Interviewer: What is the target?

Designer: CheW, a chemotaxis protein from Euryarchaeota. The site spans several strands, a short helix and neighbouring loops. Every structure and binding effect here is a model prediction, not an experimental finding.

Interviewer: The target sequence is MATYSVEAQAAPEEEGHAFSAPVQTQSRIRTKGAGTIQVVEFILGNELFAIDLFDTREVITQTEVTPLPSTPSYLKGIIDLRGMITTIIDLKDLMHITTEASGKNKSRIIVLDRSITDKPIGILVDDVFSVTTYSQEDIDKDNTASQKSHRDILGVIRKKAKVVGEKDKSGLIVWLDIRTMITKIESDL

The starting design, a 66-residue minibinder with two helices, is SRRAREARRILFDHLSRQISLYQAYDKYMDENEGSLSGEDRRRAKALFDRLMDQIYRDYEEKIAAL

In silico complex, binder last:
């Protein structure tokens, strides 16, 4: 039970189903050690992807995006993020993924770190799943050998089932080099 | 370096808090679809916005203190 809100405590006739802040569980976030990576996991279509945590700044709800005329289709447009004009890239479009995400639309924007480009940039994704630490035993870097069209893939992460009783045995996560991907299109931005 | 490790820890916690709040809000709205009045929805959205703003300010303070 979330316990943050007071104003909704007894108003409805239901058993206190008011929205409240999530109760912090005892998070056991591993301190980064030798041979670990920390990533933000997200969804494009029906597949899991990840980018380096330090390539990100924040996650925001998709908001009204102002389209730019005569730009590539993956250039969704711009938003005003607290006074900073931020360019929004449709990552699914950029990667030519046409699979529609199942279920309700949970689209989010992952705002990228400023060290990637001079200009503020966000990537639009179908949902943001988690921030997770993985060790070398979870990573298969040999998957980078294919260079025909996927030089932007750092490897594949093997995601283990998360909880007992929860049948999410999610398999493979494609680990992307978002910095390289953005650098390749920088002239269009 | 110690500063880089602390910055990474702070960022990890920040995104984790944002994602948890988004997921809790989505779950609440999904599970209570059809039983929420317009007033209930407005109250939930207002709380969500306040909590997200608080998360952002907390993050900025921690980064500024590095």
């Amino acid at each position: 039970m979330a316990t943050y809100s007071v104003e909704a405590q007894a108003a409805p006739e239901e058993e206190g189903h008011a929205f409240s802040a999530p109760v912090q569980t005892q998070s056991r976030i591993r301190t980064k050690g030798a041979g670990t990576i920390q990533v933000v996991e997200f969804i494009l279509g029906n597949e899991l992807f990840a980018i380096d945590l330090f390539d990100t700044r924040e996650v925001i709800t998709q908001t009204e995006v102002t389209p730019l005329p005569s730009t590539p289709s993956y250039l969704k447009g711009i938003i005003d993020l607290r006074g900073m004009i931020t360019t929004i890239i449709d990552l699914k479009d950029l990667m030519h993924i046409t699979t529609e995400a199942s279920g309700k639309n949970k689209s989010r924007i992952i705002v990228l770190d400023r060290s990637i480009t001079d200009k503020p940039i966000g990537i639009l994704v179908d949902d943001v799943f988690s921030v997770t630490t993985y060790s070398q035993e979870d990573i298969d870097k040999d998957n980078t050998a294919s260079q025909k069209s996927h030089r932007d893939i750092l490897g594949v992460i093997r995601k283990k089932a998360k909880v007992v009783g929860e049948k999410d045995k999610s398999g493979l996560i494609v680990w992307l080099d978002i910095r390289t991907m953005i650098t390749k299109i920088e002239s269009d931005l | 370096s110690r500063r880089a490790r602390e910055a990474r820890r702070i960022l990890f916690d920040h995104l984790s808090r944002q994602i948890s709040l988004y997921q809790a809000y989505d779950k609440y709205m999904d599970e209570n679809e059809g039983s929420l009045s317009g007033e209930d929805r407005r109250r939930a959205k207002a709380l969500f916005d306040r909590l997200m703003d608080q998360i952002y300010r907390d993050y900025e303070e921690k980064i500024a203190a590095l």

I only have budget for mutants predicted to bind better. Does I19M qualify?

Designer: It doesn't; predicted binding falls sharply. The binder's Ile19, in the first helix, rests against target Val128 and Ser130. With methionine, no reliable complex emerges, suggesting that a compact, branched side chain fits this surface better than a long, flexible one.

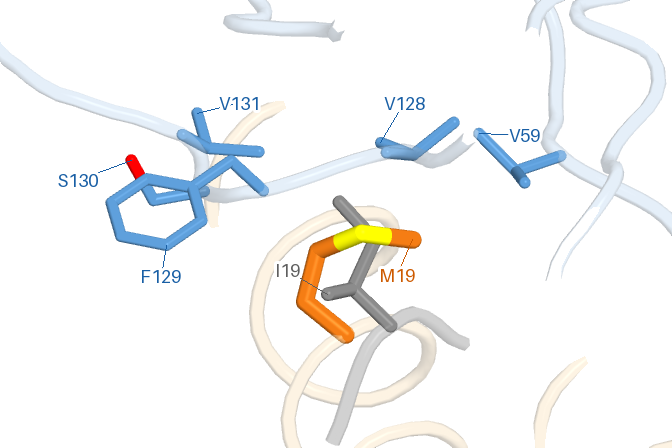
I19M, with the old side chain gray, the new one orange, and target residues including Val128 and Ser130 blue. These views use one predicted model apiece and draw its polar contacts as dashes; the description keeps to bonds found in a majority of the models.

Interviewer: Would L21K with R43K bind less well than the current lead?

Designer: No, about as well in the model, so the starting design stays. Binder Leu21 lies against target Phe19 and Pro22, while Arg43, in the second helix, grazes target Ala11. Neither lysine makes a lasting contact, and the binder shifts. The lost contacts may contribute little.

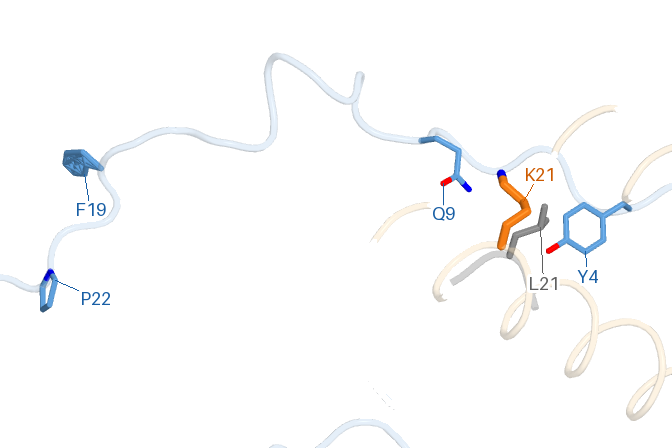
L21K, with target Tyr4, Gln9, Phe19 and Pro22.

Interviewer: Does predicted binding survive F12T with Y25V intact?

Designer: No, it weakens greatly. In the first helix, Phe12 covers target Ile29, Gln38, Leu53, Val131 and Thr132, and Tyr25 meets target Phe19. Replacing both rings leaves no dependable pose, and I can't separate their effects.

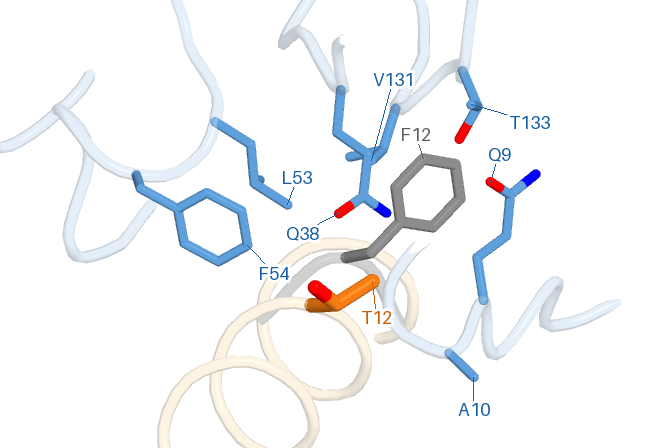
F12T, with target residues including Gln38, Leu53 and Val131.

Interviewer: Does F12I alone earn a place in my budget?

Designer: It doesn't; predicted binding drops steeply. Isoleucine keeps position 12 hydrophobic, yet the model cannot place the binder convincingly. Greasiness alone seems insufficient beside target Leu53 and Val131.

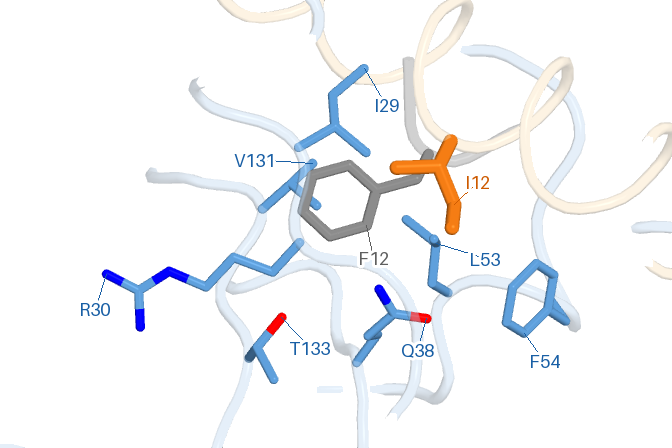
F12I, with target residues including Ile29, Leu53 and Val131.

Interviewer: Would L15W with Q54M bind less well?

Designer: Yes, less well, the model predicts. Leu15, in the first helix, touches target Leu53, Glu58 and Val131. Tryptophan also reaches Val40, Val59 and Ile110 and hydrogen-bonds to Thr56. But the binder moves, and its Tyr22 loses hydrogen bonds to target Thr61. Position 54, in the second helix, has no stable contact either way, so I suspect the ring's bulk, though it isn't tested alone.

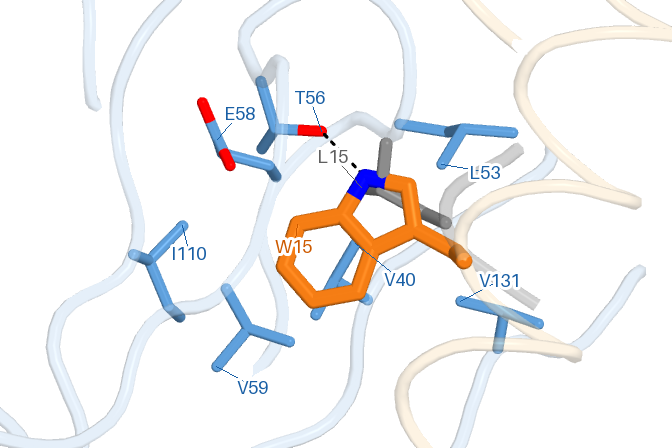
L15W, with target residues including Val40, Leu53, Thr56 and Ile110.

Interviewer: Does binding survive F12Y?

Designer: Yes, it is predicted to stay about level, leaving the current lead unchanged. Tyrosine keeps the ring against target Gln38, Leu53 and Val131. It adds a hydrogen bond to Val131's backbone but loses Ile29 and Thr132, perhaps an even trade.

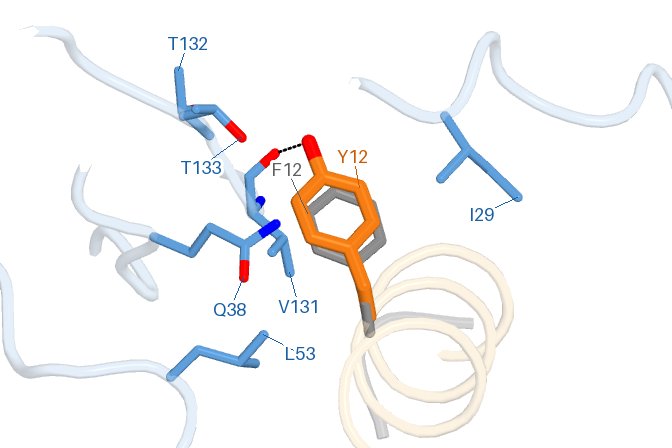
F12Y, with target residues including Gln38, Leu53 and Val131.

Interviewer: Does F12V qualify as an improvement?

Designer: It doesn't; predicted binding goes far down. Phe12's contacts give way to no credible pose. Valine, like isoleucine and threonine, branches right beside the backbone, which may suit this helical position poorly.

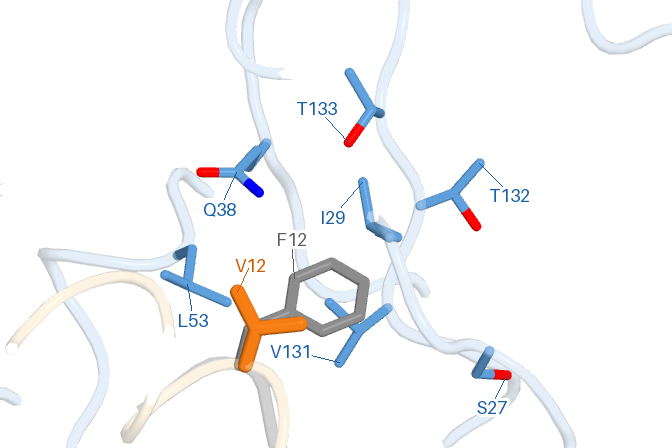
F12V, with target residues including Ile29, Leu53 and Val131.

Interviewer: Would D26H with Y56W bind less well?

Designer: Yes, far less well in the prediction. Asp26, in the first helix, touches target Lys106 and forms a salt bridge with Arg108. Tyr56, in the second, hydrogen-bonds to target Arg82. The swaps remove both the negative charge and the hydroxyl, and the pose becomes unreliable. Either loss could be responsible.

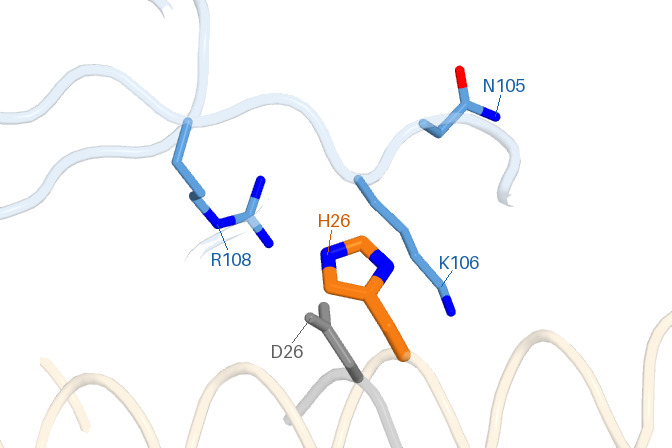
D26H, with target Asn105, Lys106 and Arg108.

Interviewer: Does binding come through L11Y intact?

Designer: No, it is predicted to weaken. Leu11, in the first helix, nestles against target Leu53, Phe54 and Arg57. Tyrosine keeps those and adds hydrogen bonds to Thr56 and the backbone of Arg57 and Glu58. However, the binder shifts, and its Gln18 stops packing against target Glu58 and Val59. The new bonds apparently don't repay that disruption.

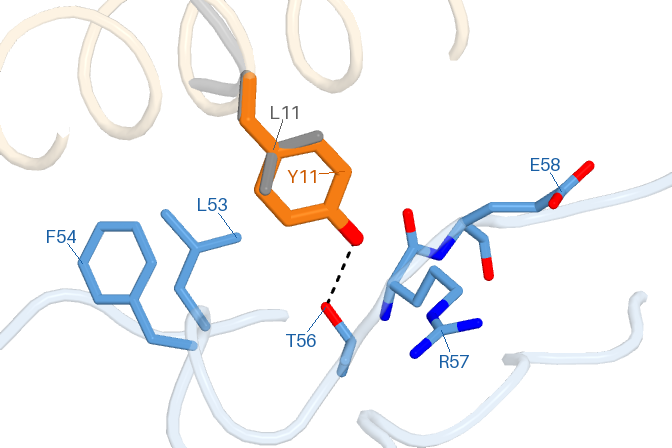
L11Y, with the old binder overlaid on the new pose beside target Leu53, Phe54, Thr56, Arg57 and Glu58.

Interviewer: Is Y25H worth my budget?

Designer: It is; predicted binding goes up, making this the current lead. Tyr25 lies against target Phe19, whereas histidine meets target Tyr4. The pose changes, and binder Leu21 and Ala24 also reach Tyr4. The smaller ring may favor this arrangement of the target's N-terminal loop.

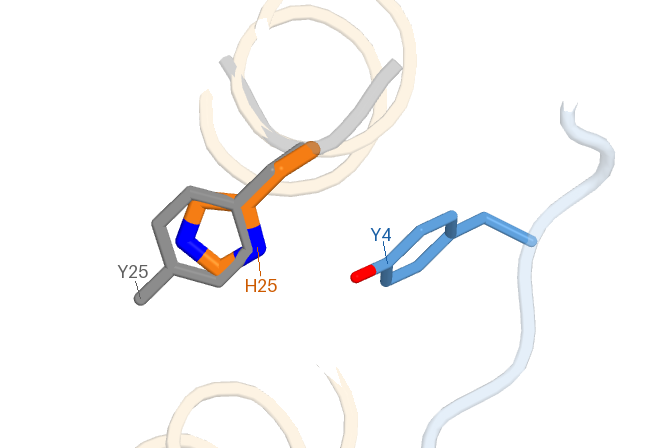
Y25H, with the old binder overlaid on the new pose beside target Tyr4.

Interviewer: Would adding F12A and Y22M make it bind less well?

Designer: No, it is predicted to bind better, and both swaps join the current lead. Ala12 only brushes target Gln38, Leu53 and Val131, where phenylalanine packs closely. Further along that helix, Met22 keeps tyrosine's contacts with target Val59, Ile60 and Arg108, but loses its backbone hydrogen bonds to Val59 and Thr61. Binder Ser20 gains target Gln9. The contacts don't readily explain the gain, and neither swap can take sole credit. Still, a ring at 12 is dispensable here, perhaps because unbranched alanine suits a helix.

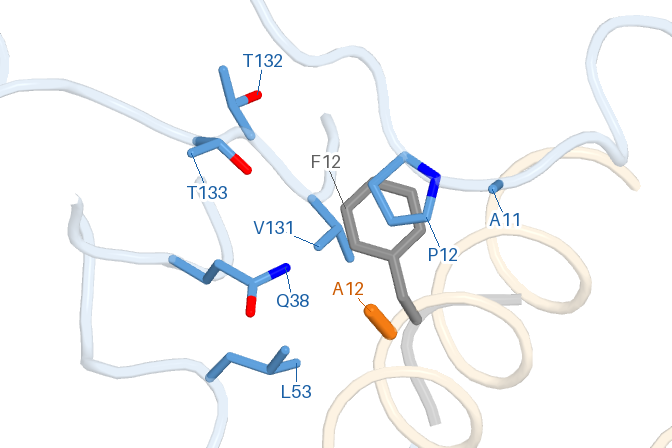
F12A, with target residues including Pro12, Gln38, Leu53 and Val131.

Interviewer: Does binding survive S16T?

Designer: Yes, essentially intact in the model, so the current lead stands. Ser16, in the first helix, skims target Ala10, Pro12 and Val131; threonine skims only Val131. Binder Ser20 loses Gln9, but the extra methyl seems to matter little at this margin.

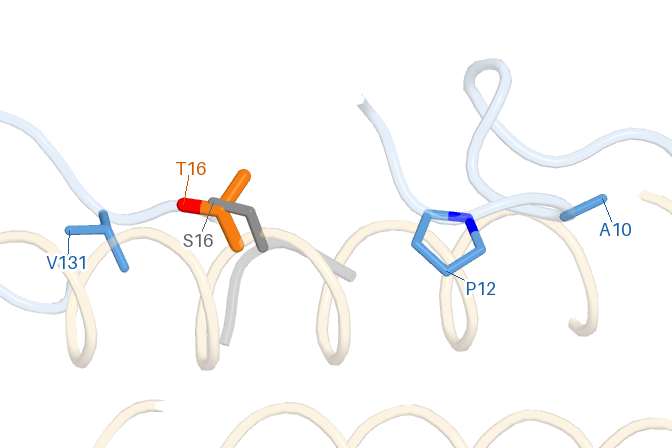
S16T, with target Ala10, Pro12 and Val131.

Interviewer: Does D40E qualify for the budget?

Designer: It doesn't; predicted binding is flat. Asp40, in the second helix, hardly reaches target Ala2, and glutamate finds no consistent partner. Keeping the charge at such a peripheral position plausibly changes little.

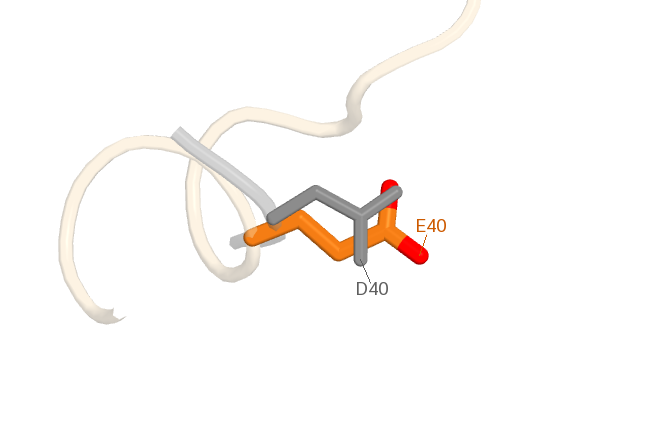
D40E, with no target residue near enough to draw.

Interviewer: Would L47E bind less well than the current lead?

Designer: No, predicted binding improves, and this swap is kept. Both leucine and glutamate at this second-helix position lie against target Tyr4. Binder His25 now hydrogen-bonds to Tyr4, Leu21 moves from Tyr4 to target Ala8, and Arg17 gains target Ala10. Glutamate may help settle the loop by giving Tyr4 more polar surroundings.

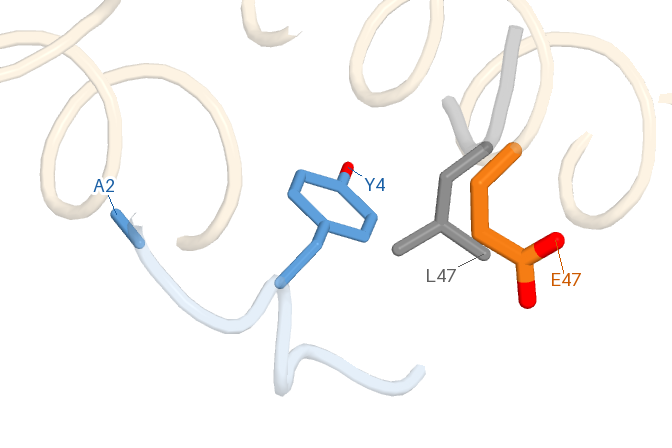
L47E, with target Ala2 and Tyr4.

Interviewer: Does binding survive L11M intact?

Designer: No, it weakens in the prediction. Methionine retains target Phe54 and Arg57 but loses Leu53, and the binder's contacts with target Ala8, Gln9 and Ala10 slip. Taken with the tyrosine mutant, this suggests leucine's shape fits particularly well.

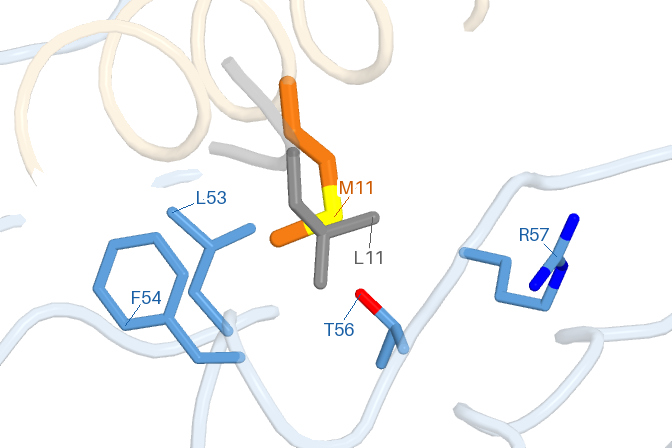
L11M, with target Leu53, Phe54, Thr56 and Arg57.

Interviewer: Should I spend on R17W?

Designer: No; predicted binding goes down. Arg17, in the first helix, leans on target Ala10, while tryptophan merely grazes target Ala18 and Ala21. The binder shifts, its Ser20 loses a hydrogen bond to target Gln9, and its Leu15 leaves target Val59. The bulky ring may unsettle the loop.

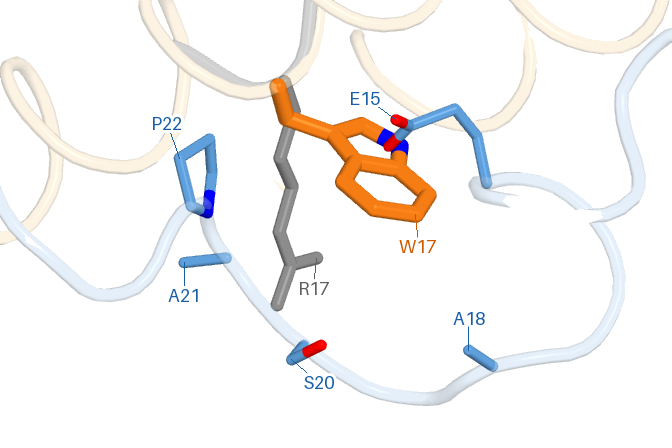
R17W, with the old binder overlaid on the new pose beside target residues including Ala18 and Ala21.

Interviewer: Which design comes out best overall?

Designer: The one carrying Y25H, F12A, Y22M and L47E. It is predicted to bind far better than the start, with a confidently modelled interface. Its sequence is SRRAREARRILADHLSRQISLMQAHDKYMDENEGSLSGEDRRRAKAEFDRLMDQIYRDYEEKIAAL

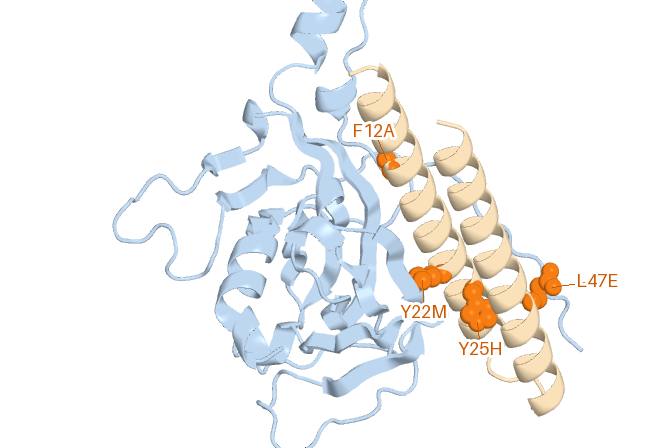
The final complex, with the target pale blue, the binder pale orange and side chains that differ from the start as orange spheres.

Interviewer: So what does this target want from a binder?

Designer: The predictions favor a hydrophobic stripe along the first helix: Leu11 against target Leu53 and Phe54, Leu15 against Leu53 and Val59, and Ile19 against Val128 and Ser130. Met22, introduced with Ala12, extends it to target Ile60.

Polar contacts flank that stripe. Binder Gln18 and Gln23 hydrogen-bond to the target backbone, Asp26 and Glu33 pair with target Arg108 and Lys104, and Tyr56 meets target Arg82, though none is tested alone. Around target Tyr4, the predictions favor polar His25 and Glu47.

They disfavor valine or isoleucine at 12, methionine at 11 or 19, and large rings at 11, 17 and probably 15. Extra contacts at one position are no bargain if they displace the rest of the helix.